# Mutating a nanobody against gamma-glutamylcyclotransferase

The starting design is a nanobody that sits against Leptolyngbya gamma-glutamylcyclotransferase using all three CDR loops and part of its framework. None of these binders was made or assayed, so every structure and binding effect is a prediction.

Target sequence: MVIRVFVYGSLKPGEVNYKRYCQGRVTSEEEAIARGDLYDFPHLGYPAMTGGSSLVYGYVLSFDDPTLLQSLDWLEEYDPHRPVEENEYYREIIEVEGCDRQPLGQAWCYLMHPDKILTLRGVQVASGKWASRQAFFPDAV

Starting nanobody: QVQLQESGGGLVQPGGSLRLSCAASGSDFSRYDMGWYRQPPGKQREWVATITFGGLINYADSVKGRFAISRDNAKNTVYLQMNDLKPEDTAVYYCNAVRKAVQSWGQGTQVTVSS

This is the structural model for those sequences.
């Protein structure tokens, strides 16, 4: 069974959580676009996505191991047995597109409820592209 | 917020071993992903090893089979066992803690591998 997750923040290739959670465990990664609105939290150092009409740029990560999805749920502090408003992020299946705007099918996506965006003072990222401001270090040689 | 303090560095001959420790305080250690980085003389800081709060472990290729990362949540401590040390392992070693992509760093401990 192939599990697909659209990532737009710290789990993207080249970001801090990819190396710790995804590297060596995903079977493919593809640049992708999803419909939604992207927010940054400058004081927190990570982004969030909501539903919306804008474009959010990221990757679809594919993998076979369901324990990786469980690890990502724990990273995002999502518990499927709690109401959505009690989770910082929740996940839903969304439609994704390739960079050529052709359909890529469906993927899981971690979303934040709009009320939490407001509470956490999110700043909309009009470009739909987020990158960490923290230093990223290469592998030891 | 978490505060980190490394220890266990020193001078060792090639082929020798050292065990680094990193003590964490000030926050719930069990929710942090922990890691070790190093900065060789004149070079950028580089990633060495990570262990997630769920126990997933990854190593840089250059240290696989020689280094082992572990954690003890009861002691709020992460370890780096370094075996078969080589001169190129000489560096300041830094402890790193990450929660929700936000990084915290220790002050570093010097490891010198020399004859």
């Amino acid at each position: 069974m192939v599990i697909r997750v659209f990532v737009y923040g710290s789990l993207k290739p080249g970001e801090v959580n990819y190396k710790r959670y995804c590297q060596g465990r995903v079977t493919s990664e593809e640049e992708a676009i999803a419909r939604g609105d992207l927010y940054d939290f400058p004081h927190l150092g990570y982004p969030a996505m909501t539903g919306g009409s804008s474009l959010v740029y990221g990757y679809v990560l594919s993998f076979d191991d369901p324990t990786l999805l469980q690890s990502l749920d724990w990273l995002e502090e999502y518990d499927p047995h709690r109401p959505v408003e009690e989770n910082e992020y929740y996940r839903e299946i969304i439609e994704v597109e390739g960079c050529d705007r052709q359909p890529l099918g469906q993927a899981w996506c971690y979303l934040m409820h709009p009320d939490k965006i407001l509470t956490l003072r999110g700043v909309q990222v009009a470009s739909g592209k987020w990158a960490s401001r923290q230093a990223f270090f290469p592998d030891a040689v | 917020q978490v505060q980190l303090q490394e220890s266990g560095g020193g001078l060792v001959q090639p082929g020798g071993s050292l065990r680094l420790s990193c003590a964490a305080s000030g926050s719930d250690f069990s929710r942090y992903d922990m890691g070790w980085y190093r900065q060789p003389p004149g070079k950028q800081r580089e990633w060495v090893a990570t262990i997630t709060f769920g126990g997933l472990i990854n190593y840089a290729d250059s240290v696989k089979g020689r280094f082992a990362i572990s954690r003890d949540n009861a002691k709020n401590t992460v370890y780096l066992q370094m075996n078969d040390l080589k001169p190129e392992d000489t560096a300041v070693y830094y402890c790193n803690a990450v929660r929700k992509a936000v990084q915290s760093w220790g002050q570093g401990t010097q490891v010198t591998v020399s004859s």

Numbering runs sequentially along each chain, without an antibody scheme. The binder's Asp33, Thr50, Thr52 and Val98 gather around a target helix carrying Arg20 and Tyr21. Binder Phe53 rests on target Trp74, and binder Lys100 pairs with target Glu77 and Glu88. The framework holds the target's tail, from Phe137 to Val141.

Each design is compared with the parent sequence, meaning the best one so far.

## Design 1: F53H/I57L/Q103K

Q: What do F53H/I57L/Q103K do together?

A: The calculation strongly disfavors them, and they are dropped. In the parent sequence, Phe53 meets target Trp74, Ile57 grazes target Arg25, and Gln103 hydrogen-bonds to target Gln134 and Ala135. The variant cannot be placed reliably, and no single mutation can be blamed.

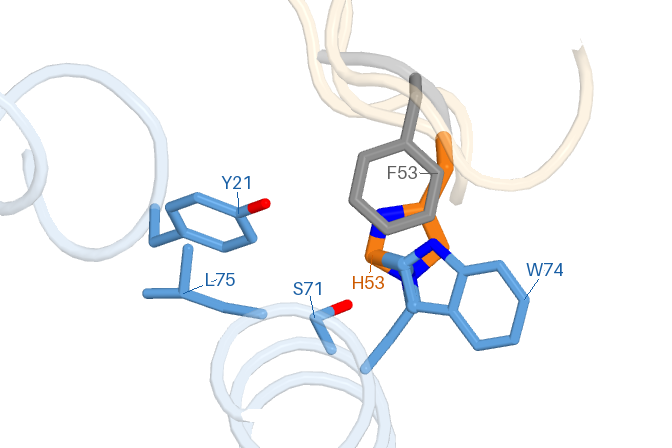
F53H near target Tyr21 and Trp74, with the old side chain gray, the new one orange and target residues blue. Dashes in these pictures mark polar contacts in a single prediction; a bond that most other predictions lack is treated as absent in the text.

## Design 2: F53V

Q: How does F53V fare in CDR2?

A: It is predicted to diminish binding, so Phe53 stays. Valine keeps no consistent contact, probably because it is too short to replace the ring lying against target Trp74.

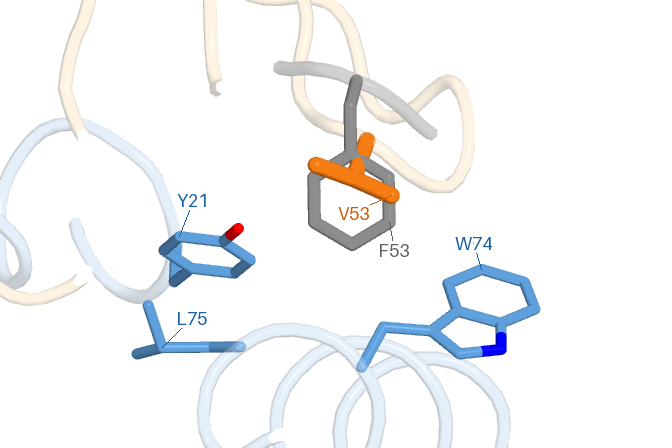
F53V beside target Tyr21, Trp74 and Leu75.

## Design 3: F53R/L56I/V98A

Q: What follows from F53R/L56I/V98A?

A: The combination is computed to be favorable and becomes the parent sequence. Arg53 still leans on target Trp74, adding a hydrogen bond to its backbone and a salt bridge to target Glu77. Arginine's long stem and charged tip plausibly suit this aromatic and acidic patch.

Ile56 keeps leucine's contact with target Arg25 but not Tyr21, while Ala98 only skims target Arg20, which valine pressed against. The pose shifts, and binder Asp33 loses its packing on that arginine. This comparison alone cannot divide the credit.

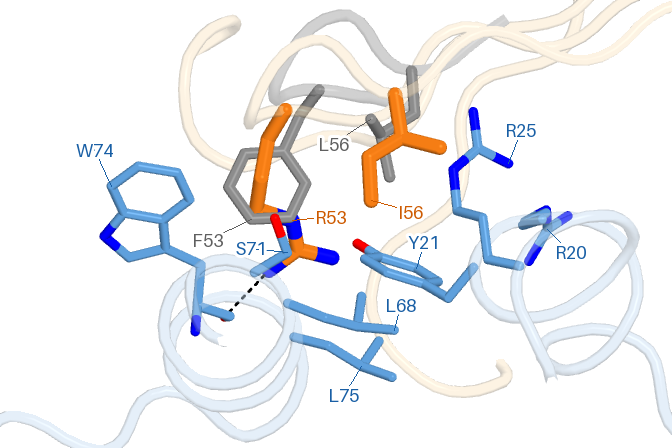
L56I and F53R among target Tyr21, Arg25 and Trp74.

## Design 4: T50S

Q: What happens when T50S removes a methyl group from CDR2?

A: The mutation is predicted to boost binding and is carried forward. Threonine lies against target Arg20, whereas serine hardly reaches it. The smaller residue may give the arginine more room.

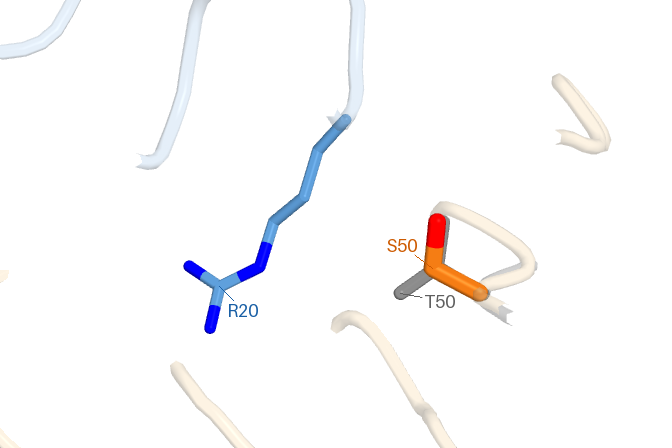
T50S next to target Arg20.

## Design 5: I56L

Q: What is the effect of restoring leucine with I56L?

A: The calculation disfavors it, and Ile56 remains. In this background, both isomers contact target Tyr21 and Arg25. Elsewhere, binder Ser50 gains packing on target Arg20, and binder Lys100 loses a salt bridge to target Glu76. The local contacts do not explain the result.

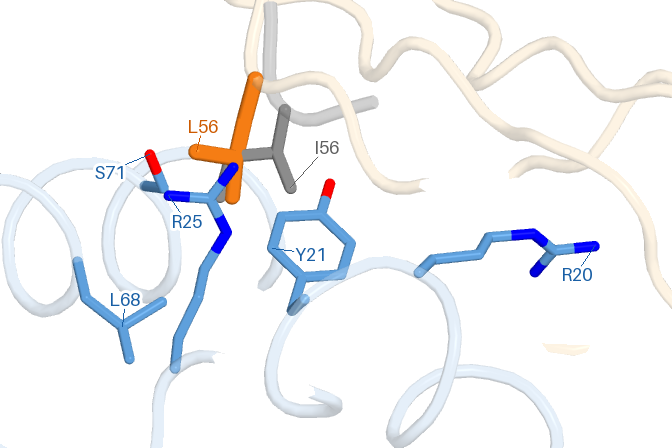
I56L near target Tyr21 and Arg25.

## Design 6: D33W/R53L/R99S

Q: How does D33W/R53L/R99S, with one mutation per CDR, compare?

A: It is computed to be very unfavorable and is discarded. It removes the side chains that hydrogen-bond to target Tyr21 (Asp33), bond to the target's Trp74 backbone (Arg53) and pair with target Glu77 (Arg99). No dependable pose emerges, and the three effects cannot be separated.

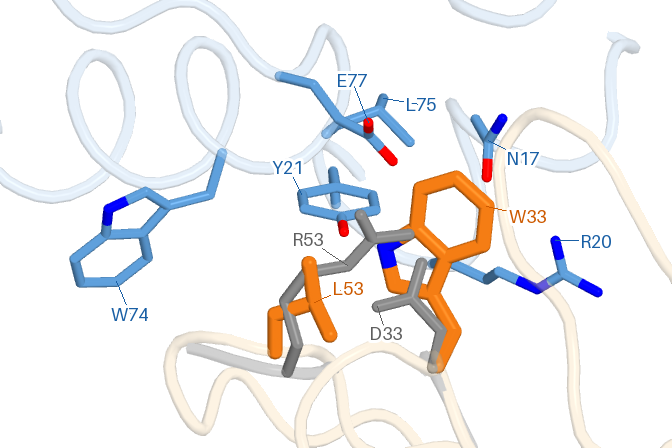
D33W and R53L overlaid on the earlier pose, near target Tyr21, Trp74 and Glu77.

## Design 7: D33N

Q: What does neutralizing a CDR1 acid with D33N do?

A: It is predicted to diminish binding greatly, so Asp33 stays. Aspartate both touches and hydrogen-bonds to target Tyr21, while the variant's placement is uncertain. Asparagine is nearly the same size, which suggests that the carboxylate matters, perhaps as a stronger acceptor for the tyrosine hydroxyl.

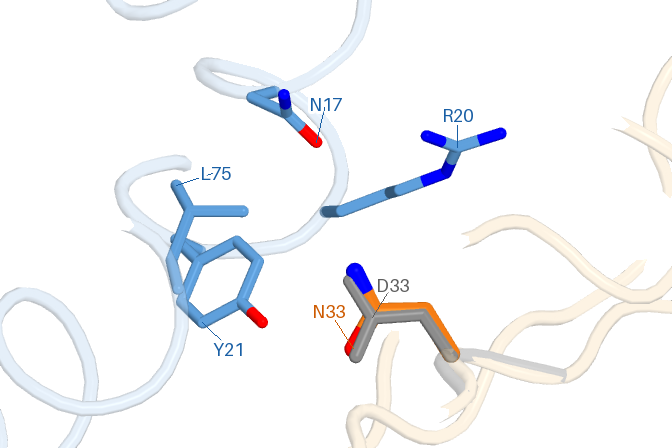
D33N overlaid on the earlier pose, near target Arg20 and Tyr21.

## Design 8: D33A

Q: How does D33A behave at the same position?

A: It too is strongly disfavored by the calculation and left behind. Alanine's side chain cannot hydrogen-bond to target Tyr21, and no trustworthy pose results. Both single mutations point to Asp33 as an anchor.

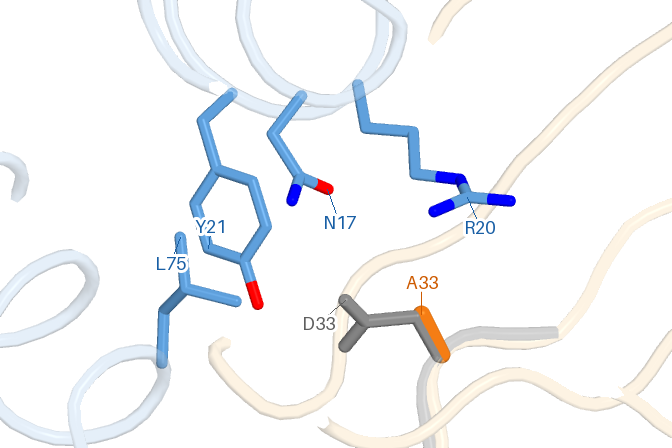
D33A superimposed on the earlier pose, beside target Arg20 and Tyr21.

## Design 9: G54D/N96G/A101R

Q: What comes of G54D/N96G/A101R?

A: The set is computed to be highly unfavorable and is not kept. In the parent sequence, Gly54 and Asn96 brush target Trp74 and Arg20 respectively, and Ala101 nestles against target Leu44 and Tyr46. Arginine might crowd that spot, but with three mutations and no reliable pose, the cause remains open.

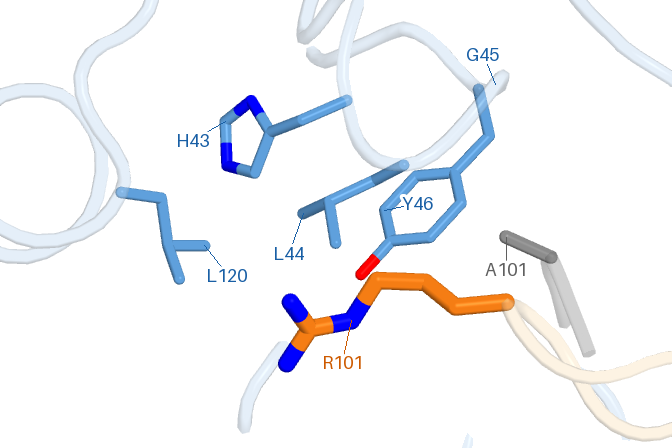
A101R placed on the earlier pose, near target Leu44, Gly45 and Tyr46.

## Design 10: A101V

Q: What about A101V alone in CDR3?

A: Valine is predicted to diminish binding, so alanine is retained. Contact moves from target Leu44 and Tyr46 to Gly45 and Tyr46. A branched side chain may fit this surface less comfortably than a methyl group.

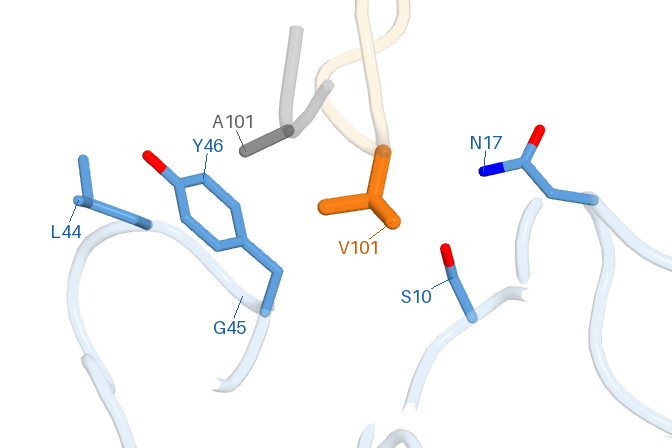
A101V beside target Leu44, Gly45 and Tyr46.

## Design 11: Q103E

Q: What happens when Q103E turns a CDR3 amide into an acid?

A: The calculation favors it, and it joins the parent sequence. Glutamine rests on target Phe136, whereas glutamate forms a salt bridge with target Arg20, a likely source of the gain. The binder's framework also adds contacts, through Gln44 and Glu46 to target Pro138 and through Trp47 to target Asp139. Meanwhile, binder Lys100 gives up its bridge to target Glu76, and binder Ala101 leaves target Leu44.

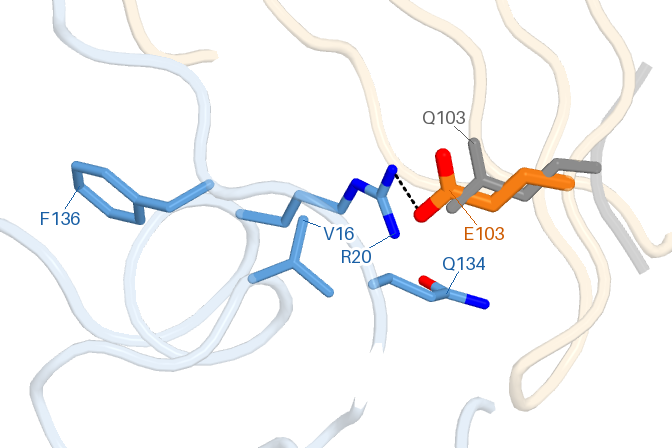
Q103E among target Arg20, Gln134 and Phe136.

## Design 12: R53V/G54S/R99K

Q: Where does R53V/G54S/R99K lead?

A: It is computed to be unfavorable and is set aside. Val53 touches target Trp74 but lacks arginine's hydrogen bond and salt bridge, and Lys99 only grazes target Glu77, which Arg99 bridged. New hydrogen bonds, from Ser54 to target Ser71 and from the binder's Lys100 backbone to target Asn17, apparently do not compensate.

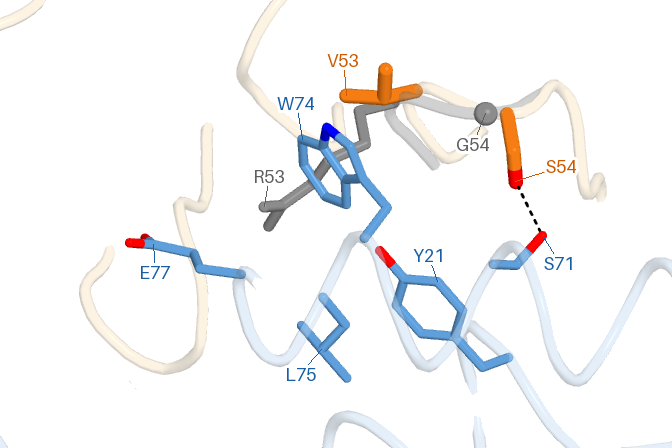
R53V and G54S near target Ser71, Trp74 and Glu77.

## Design 13: R53K

Q: How does exchanging positive residues with R53K turn out?

A: Lysine is disfavored by the calculation, so Arg53 stays. It preserves both interactions with target Trp74, and the binder's Lys100 backbone gains a hydrogen bond to target Asn17, but the bridge from position 53 to target Glu77 disappears. Arginine's broader tip seems better able to engage both partners.

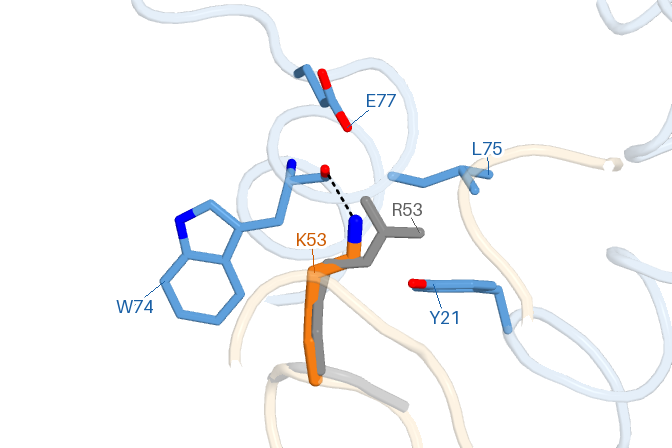
R53K beside target Trp74 and Glu77.

## Design 14: Y59E

Q: What does Y59E do in CDR2?

A: Predicted binding is essentially unchanged, and the parent sequence keeps Tyr59. Neither residue makes lasting contact with the target, which probably explains the indifference.

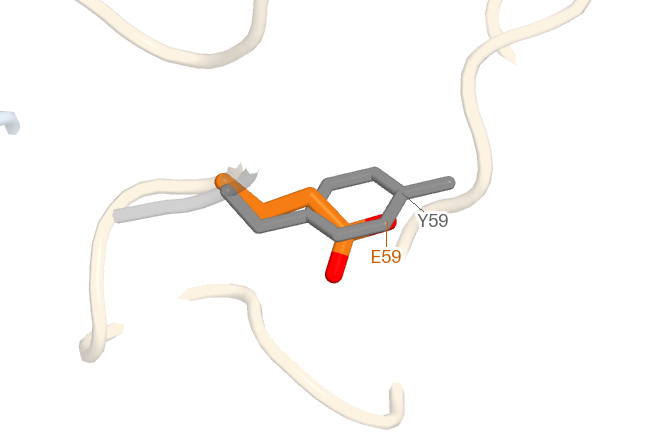
Y59E, with no target residue close enough to draw.

## Design 15: A98D

Q: What results from adding a CDR3 acid with A98D?

A: It is predicted to diminish binding sharply and is rejected. Alanine only skims target Arg20, while aspartate presses against it and forms a salt bridge, so the contacts alone do not explain the loss. Burying another acid near the arginine already paired with binder Glu103 may cost more than it returns.

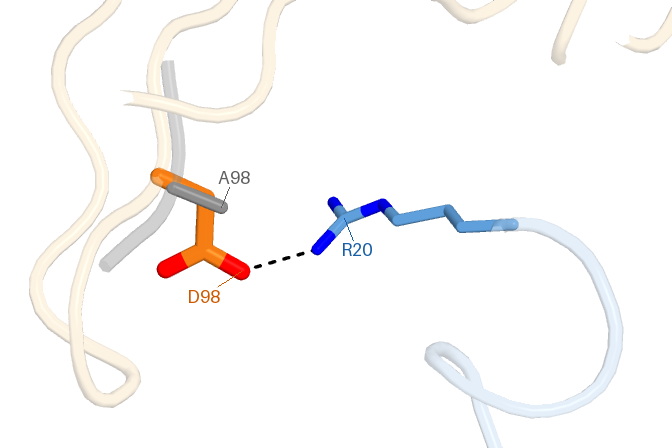
A98D next to target Arg20.

## Design 16: R53F

Q: What happens when R53F brings back the starting residue?

A: The calculation strongly disfavors it, and Arg53 is kept. Phenylalanine still lies on target Trp74 but can neither hydrogen-bond to its backbone nor pair with target Glu77. This isolates arginine's value in the present background and suggests that its polar contacts are responsible.

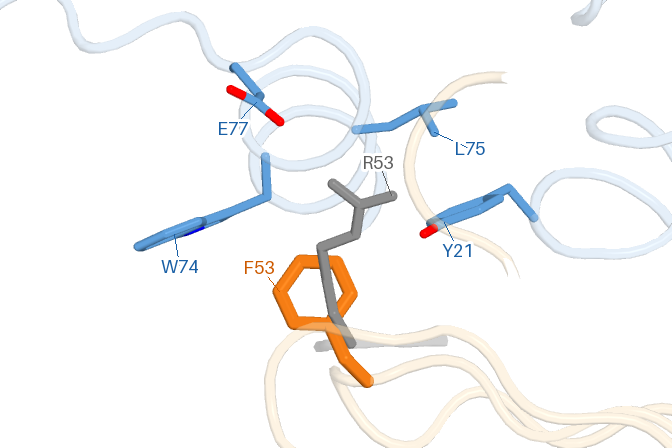
R53F near target Trp74 and Glu77.

## The resulting design: T50S/F53R/L56I/V98A/Q103E

Design 11 is the best overall, strongly favored by the calculation over the start, and its interface is predicted with confidence.

Final sequence: QVQLQESGGGLVQPGGSLRLSCAASGSDFSRYDMGWYRQPPGKQREWVASITRGGIINYADSVKGRFAISRDNAKNTVYLQMNDLKPEDTAVYYCNAARKAVESWGQGTQVTVSS

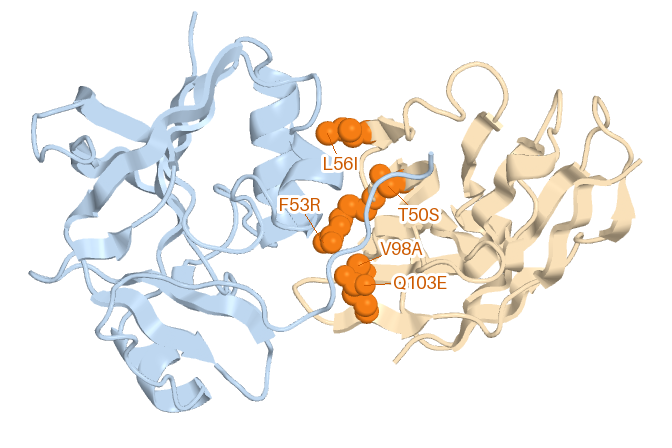
The final complex, with the target pale blue, the binder pale orange and side chains that differ from the start as orange spheres.

## What this target wants from a binder

The predictions favor aspartate at binder position 33 for target Tyr21, arginine at 53 for target Trp74 and Glu77, and glutamate at 103 for target Arg20. They prefer isoleucine to leucine at binder position 56, and small residues elsewhere: serine at 50 and alanine at 98 and 101.

In the model, binder Arg99 and Lys100 supply further positive charge for target Glu77, while framework Tyr37, Trp47 and Trp105 help hold the target's tail, though none of these was mutated alone.

The calculations argue against replacing the binder's Asp33 or Arg53, enlarging its Ala101, or placing aspartate at position 98, even though that adds a salt bridge.